A nanobody against a RidA family protein

The starting design is a nanobody that sits against a RidA family protein from Gammaproteobacteria, using all three CDRs and part of its framework. All structures and binding outcomes here come from computation, and none has been measured.

Target sequence: MQKDIISTDKAPQAIGTYSQAISVMGGTTVYLSGQIPLIPETMEMVEGDISTQIHQVFKNLTAVCEAADGDLNNIVKLNIFLTDLGHFPIVNTIMAQYFAQPYPARAAVGVKELPKAAQVEMDAVFVK

Starting nanobody: QVQLQESGGGLVEAGGSLRLSCLGSGLVSRLINVGWFRQAPGKEREFVASIIILDGITNYADSVKGRFTISRDNAKNTVYLQMSSLKPEDTAVYYCAGELRTLSQVWGQGTQVTVSS

Backbone model:
Amino acid sequence: MQKDIISTDKAPQAIGTYSQAISVMGGTTVYLSGQIPLIPETMEMVEGDISTQIHQVFKNLTAVCEAADGDLNNIVKLNIFLTDLGHFPIVNTIMAQYFAQPYPARAAVGVKELPKAAQVEMDAVFVK
Amino acid sequence: QVQLQESGGGLVEAGGSLRLSCLGSGLVSRLINVGWFRQAPGKEREFVASIIILDGITNYADSVKGRFTISRDNAKNTVYLQMSSLKPEDTAVYYCAGELRTLSQVWGQGTQVTVSS
């Protein structure tokens, strides 16, 4: 499996914790279903501020990545859904704690609502 | 509006050091990420280093790891790039760029760094 960053100054360049594009040749592609901040043992939403909830989402994604014999750095595309885009800077900060370069390709969108009234959900594409 | 202005560029001998500054003005509380990019003649602009303003978490291109340090002074609205062990291949125009909460970008005008052999 070969993974490369694609970048160009002819499009807005990546400043934050993301890449403009990731190219992958070979390997096994795994599509990760969306995760909301549920505690796996209780299936209840984690209590706390948005930072706590974002951490729980990354913990849940980590567990799925480990089941696929990898880790979060195998993620090549991350989609972030927020009911309040004002929380995006917090996601941006926390991502740097979980990912190393090359950062995944990324999209963040504001949505009207998420399952179980969650404030954040993420899905991803993983390649090993 | 947010504006960024680079300073500190110049001529330096190989092995030397230089510190670049990126001064923010205007609505600087809107910045979430700041980065340094560089462009050598005839080449595309490339990433050098970045810092998350809120948390101070840094990232570096492989080519500069261990030689360059990005830092911030939020009281002065300034992001620094400390460059050491400079090589001729570090010669470029260095740009400071910021990403806002809205995902809009602001770019400085650039400062020339020339490393002589």
């Amino acid at each position: 499996m070969q993974k490369d960053i694609i970048s160009t100054d002819k499009a807005p360049q990546a400043i934050g914790t993301y890449s403009q594009a990731i190219s992958v040749m070979g390997g096994t592609t795994v599509y990760l279903s969306g995760q909301i901040p549920l505690i796996p043992e209780t299936m209840e939403m984690v209590e706390g501020d948005i930072s706590t909830q974002i951490h729980q989402v990354f913990k849940n994604l980590t567990a799925v990545c480990e089941a696929a014999d990898g880790d979060l750095n195998n993620i090549v595309k991350l989609n972030i859904f927020l009911t309040d885009l004002g929380h995006f800077p917090i996601v941006n900060t926390i991502m740097a704690q979980y990912f190393a370069q090359p950062y995944p390709a990324r999209a963040a969108v504001g949505v009207k609502e998420l399952p179980k009234a969650a404030q954040v959900e993420m899905d991803a594409v993983f390649v090993k | 509006q947010v504006q960024l202005q680079e300073s500190g560029g110049g001529l330096v001998e190989a092995g030397g050091s230089l510190r670049l500054s990126c001064l923010g003005s205007g609505l600087v509380s809107r910045l979430i990420n700041v980065g340094w990019f560089r462009q050598a003649p005839g080449k595309e602009r490339e990433f050098v280093a970045s810092i998350i303003i809120l948390d101070g978490i840094t990232n570096y291109a492989d080519s500069v790891k261990g030689r360059f340090t990005i830092s911030r002074d939020n009281a002065k609205n300034t992001v620094y790039l400390q460059m050491s062990s400079l090589k001729p291949e570090d010669t470029a125009v260095y740009y400071c760029a910021g990403e806002l909460r809205t995902l809009s970008q602001v770019w400085g005008q650039g400062t020339q760094v020339t490393v002589s052999s």

Residues are numbered sequentially along each chain, not by an antibody scheme. The binder's Asn33, Phe37, Ala97, Glu99 and Gln105 surround Ile15 in a target loop, while framework residues Glu44 and Arg45 meet target Asp9. Along a target helix, binder Ile32 and Leu103 touch Phe88, binder Ile52 and Asp55 touch Thr93, and binder Ile57 rests on Ala96. Mutations are always in the binder, and each mutant is built from and compared with the best design so far.

I32F+N59I is predicted to bind about as tightly as the starting design, which is retained. In CDR1, Phe32 keeps target Pro89 and trades Phe88 for Asn92. In CDR2, Ile59 still lies against target Gln101 and Tyr103 but cannot make the asparagine's hydrogen bond to Gln101. The changes may each be minor or may cancel.

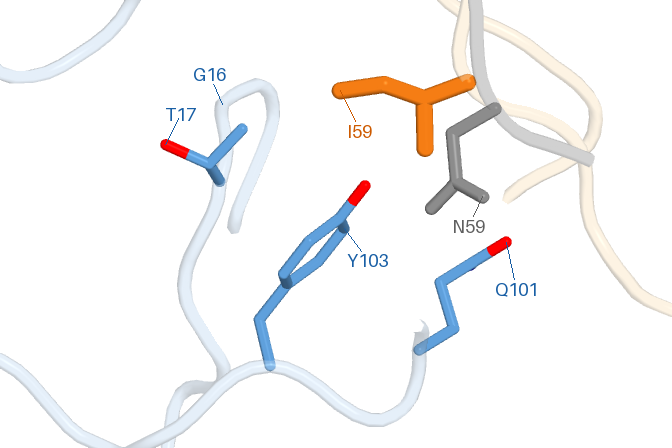
N59I, with the old side chain in gray, the new one in orange, and target Gly16, Thr17, Gln101 and Tyr103 in blue. These views use one predicted model apiece and draw its polar contacts as dashes; some don't hold up in repeat predictions, and the text doesn't count them.

L54S+E99F+R101W+Q105N is disfavored by the calculation. It has no reliable pose from which to read new contacts. The three CDR3 mutations replace residues that hydrogen-bond to target Tyr18 and the backbones of Gly86 and Gln13, a plausible cost, though no single mutation can be blamed.

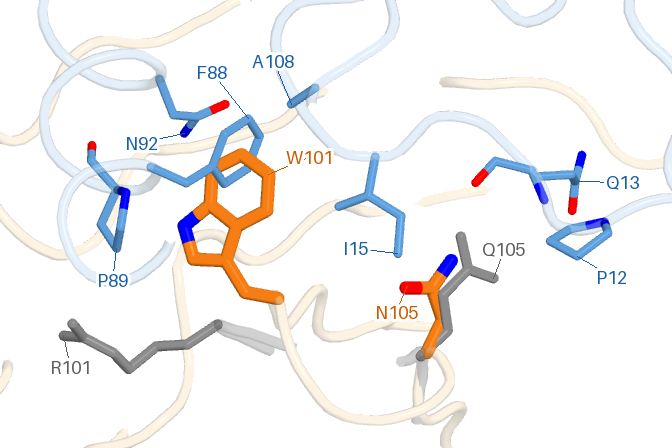
Q105N and R101W, laid onto the earlier design's pose, near target Gln13, Ile15, Phe88 and Pro89.

N33D is predicted to bind more weakly. Binder Asn33, in CDR1, touches target Ile15 and Gly16 and hydrogen-bonds to Asn92. Aspartate has a similar shape with a negative charge, but the mutant's placement is uncertain, so contacts do not explain the loss.

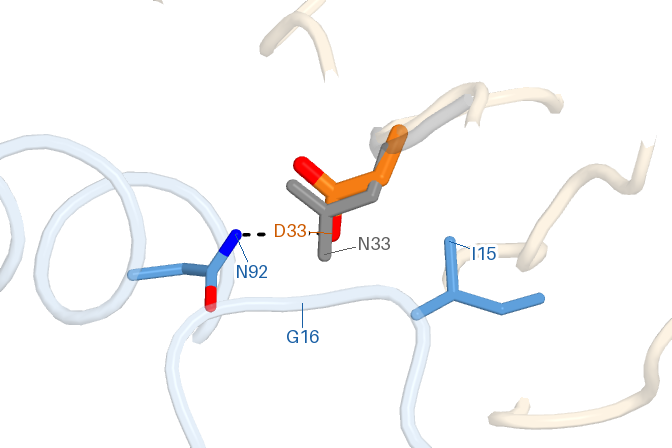
N33D beside target Ile15, Gly16 and Asn92.

I32L+N33D+D55I+R101K is predicted to bind far more tightly and becomes the best design so far. Binder Leu32 contacts target Pro89 and Asn92 instead of Phe88 and Pro89. Binder Lys101 leans on target Pro89, where arginine bonded to the Gly86 backbone. Binder Ile55 keeps the contact with target Thr93, probably suiting its methyl group better than a carboxylate does. Binder Asp33 makes the same contacts as asparagine. Since N33D alone is disfavored, the other mutations presumably outweigh it or change its setting.

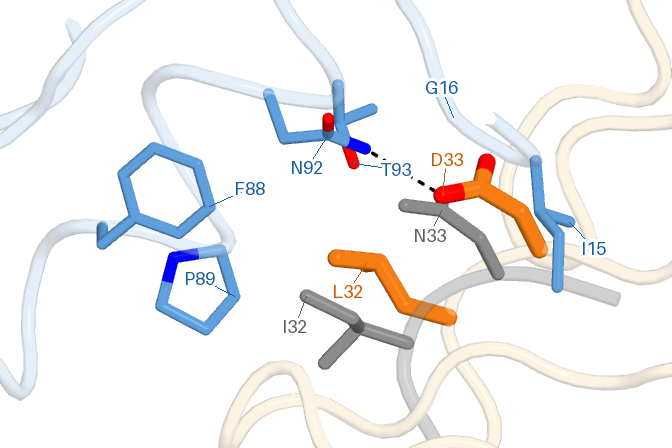
N33D and I32L among target Ile15, Gly16, Phe88, Pro89 and Asn92.

G98E is strongly disfavored by the calculation. This CDR3 position only grazes target Ile15 before and after, yet binder Leu32 loses target Pro89 and Asn92, and binder Asp33 loses target Ile15. A long, charged side chain in place of glycine may displace CDR1.

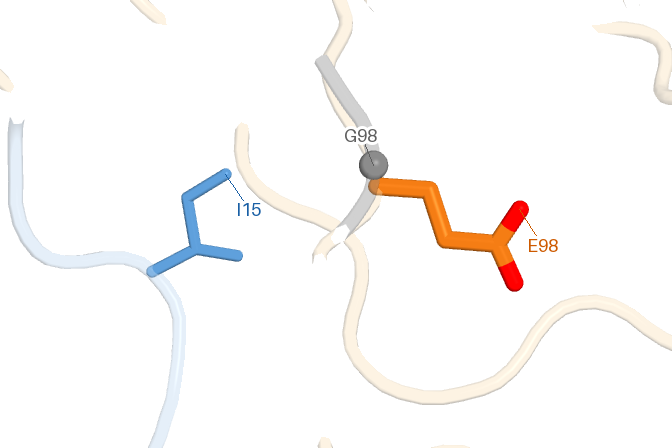
G98E near target Ile15.

With G56S, predicted binding is essentially unchanged, and the mutation is not kept. Neither residue at this CDR2 position makes lasting contact with the target. Nearby, binder Ile52 shifts from target Ala96 to Thr93, which binder Leu54 now also touches.

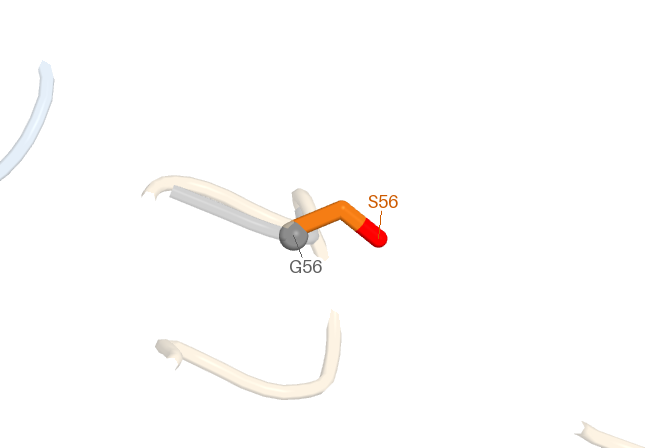
G56S, with no target residue close enough to draw.

For V34K, the prediction is weaker binding. Valine and lysine alike hardly reach target Ile15 from CDR1, and binder Glu44 loses a hydrogen bond to target Thr8. These contacts explain little, but this position usually faces the nanobody's core, where a charge would probably fit poorly.

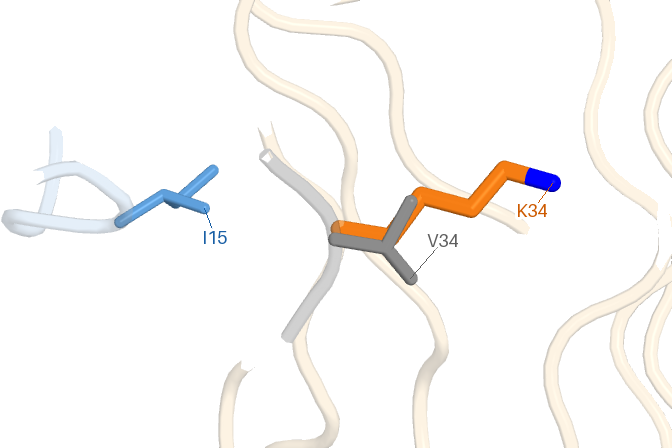
V34K near target Ile15.

L32V is predicted to bind far more weakly. Where leucine rests against target Pro89 and Asn92, valine only brushes them, suggesting that it is too short to reach the helix well. More distant hydrogen bonds also disappear, from binder Arg45 to target Gln13 and from the binder Tyr60 backbone to target Gln101.

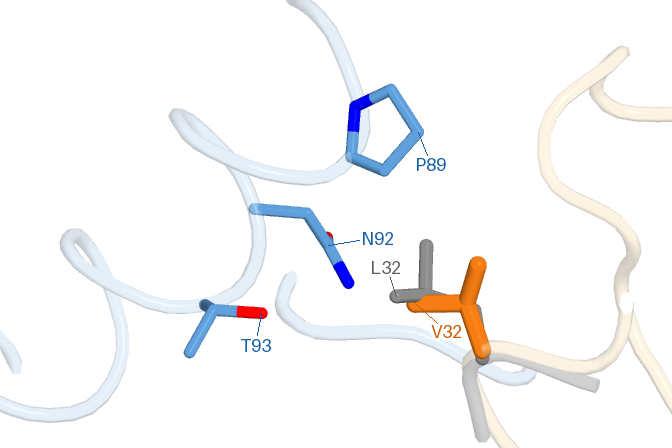
L32V facing target Pro89, Asn92 and Thr93.

I55D, which restores the starting residue, is heavily disfavored by the calculation. Isoleucine sits on target Thr93, whereas the aspartate mutant cannot be placed with confidence. This single reversal suggests that D55I contributed to the earlier gain, perhaps because a carboxylate is costly to shield from water against the helix.

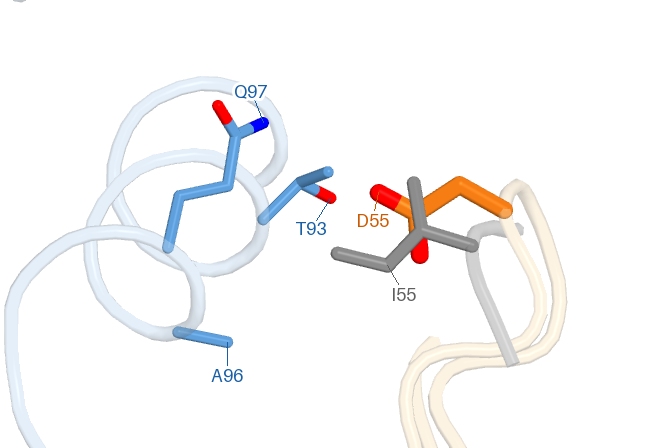
I55D beside target Thr93, Ala96 and Gln97.

I55Y+I57W is expected to bind much more weakly. The two CDR2 isoleucines cover target Thr93 and Ala96, and no dependable pose emerges with aromatics in their place. One or both rings may be too bulky for such a close approach to the helix.

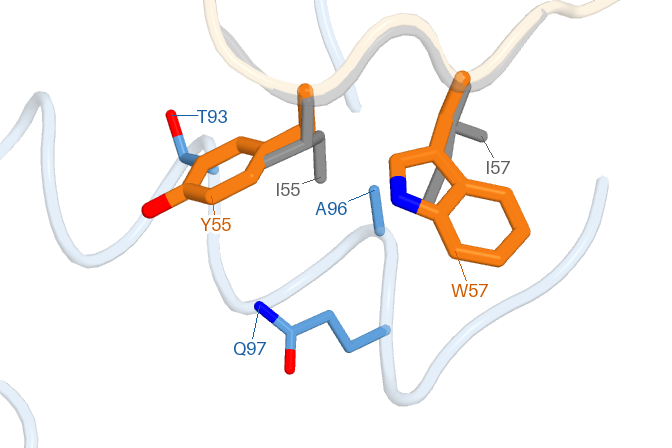
I57W and I55Y, laid onto the earlier design's pose, with target Thr93, Ala96 and Gln97.

For L32I+N59S+G98Y+E99T, computed binding is far weaker, and the pose is unresolved. The mutations alter the residue facing target Pro89 and Asn92, shorten the hydrogen-bond partners of target Tyr103 and Tyr18, and put a ring in place of binder Gly98. Any of these could contribute.

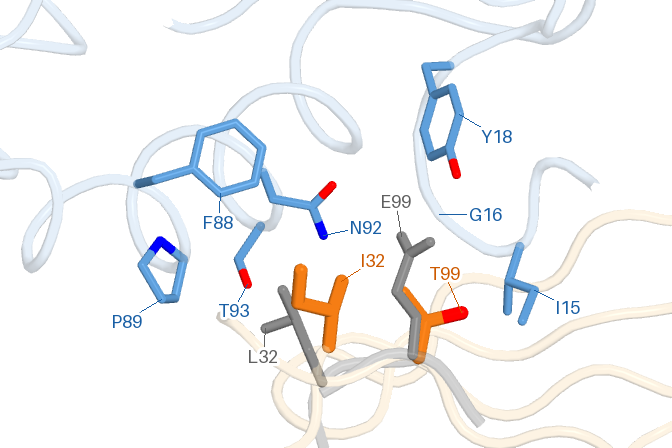
L32I and E99T, laid onto the earlier design's pose, near target Ile15, Tyr18, Pro89 and Asn92.

The calculation on S50T+N59D disfavors the pair. In CDR2, Thr50 gains a hydrogen bond to the backbone of target Ile15, which serine scarcely touches. Binder Asp59 keeps the bond to target Tyr103 and adds one to the Gln101 backbone. However, it no longer packs against that tyrosine, binder Asp33 leaves target Ile15, and binder Tyr60 loses its backbone bond to target Gln101. The new bonds apparently do not repay these losses.

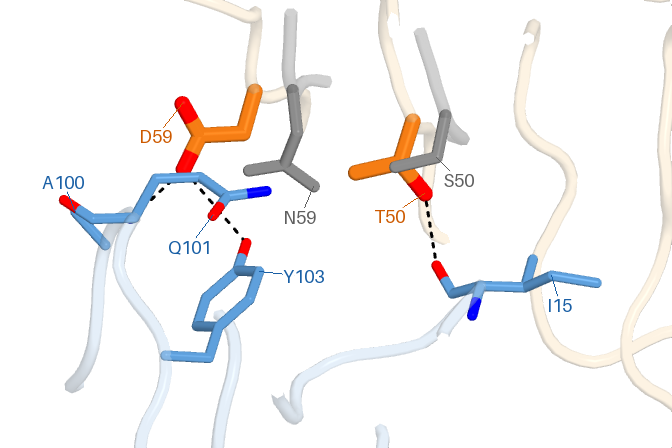
N59D and S50T with target Ile15, Gln101 and Tyr103.

L103M is predicted to bind more tightly and is carried forward. Like leucine, this CDR3 methionine lies against target Phe88, and binder Glu99 gains a hydrogen bond to the backbone of target Gly16. A flexible, unbranched side chain may let the loop settle closer while still covering the aromatic ring.

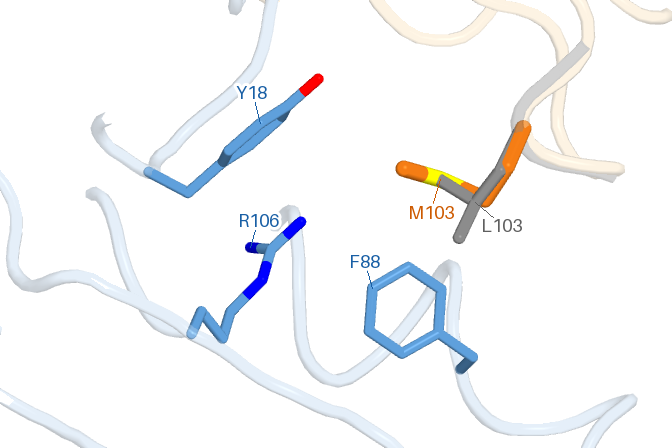
L103M among target Tyr18, Phe88 and Arg106.

I55V+T102D is favored by the calculation and becomes the best design so far. Binder Val55 keeps a nonpolar contact with target Thr93, while binder Ile52 gains target Thr17 and binder Ile57 gains target Gln97. CDR3 position 102 has no persistent target contact before or after. The smaller valine may let CDR2 move in, but neither mutation is tested alone.

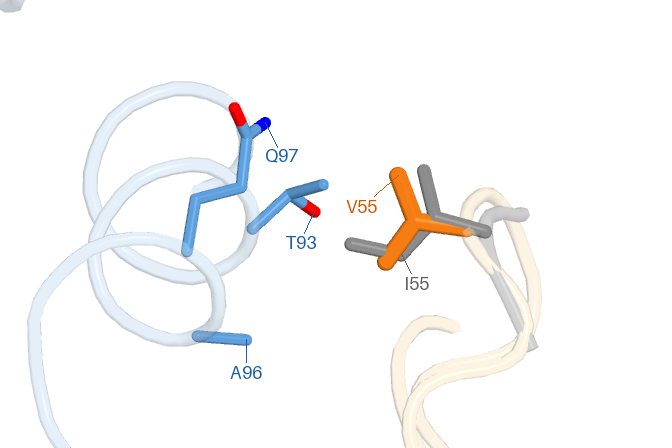
I55V beside target Thr93, Ala96 and Gln97.

With S50V+L54K, the nanobody is predicted to bind far more weakly. Binder Val50 only skims target Ile15 and Tyr103, and binder Lys54 gives up leucine's contact with target Thr93. The salt bridge from binder Glu44 to target Lys10 is also lost. Both mutants that put a branched residue at position 50 separate binder Asp33 from target Ileucine-loop residue Ile15, which hints at crowding, although neither isolates that position.

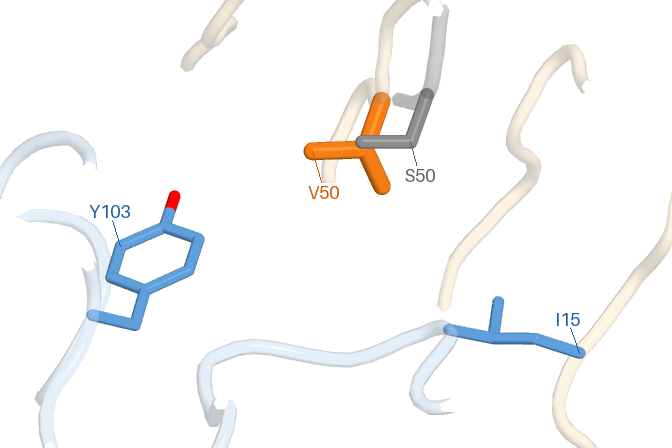
S50V near target Ile15 and Tyr103.

The best design overall carries I32L+N33D+D55V+R101K+T102D+L103M. It is predicted to bind far more tightly than the start, with a confidently modelled interface.

Final nanobody: QVQLQESGGGLVEAGGSLRLSCLGSGLVSRLLDVGWFRQAPGKEREFVASIIILVGITNYADSVKGRFTISRDNAKNTVYLQMSSLKPEDTAVYYCAGELKDMSQVWGQGTQVTVSS

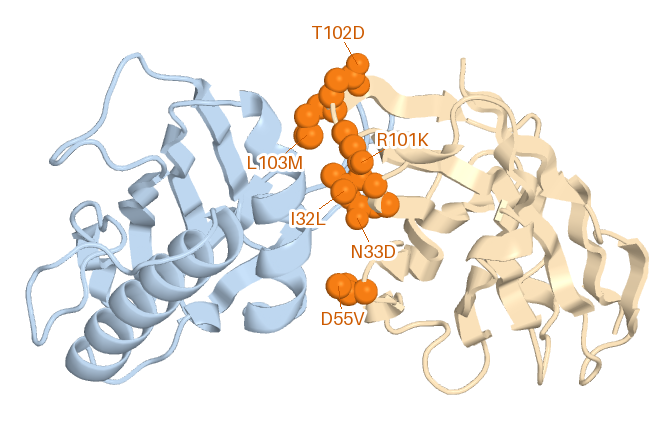
The final complex, with the target in pale blue, the binder in pale orange and the side chains that differ from the start as orange spheres.

Against this target, the predictions favor medium-sized nonpolar side chains along the helix. That means binder Leu32 reaching target Pro89 and Asn92, valine or isoleucine at binder position 55 on target Thr93, and binder Ile52, Leu54 and Ile57 alongside. Methionine is favored over leucine at binder position 103, where it meets target Phe88 and Tyr18.

At the target's loops, the favored designs enclose Ile15 and keep a set of polar pairs: binder Glu99 with target Tyr18 and Gly16, binder Gln105 and Arg45 with target Gln13, binder Glu44 with target Lys10, and binder Asn59 with target Tyr103. In the binder, the predictions argue against aspartate at 55, lysine at 34, glutamate in place of Gly98 and valine at 32. Less certainly, because the mutations come in combination, they also disfavor large aromatics at 55 and 57, lysine at 54 and branched replacements for Ser50.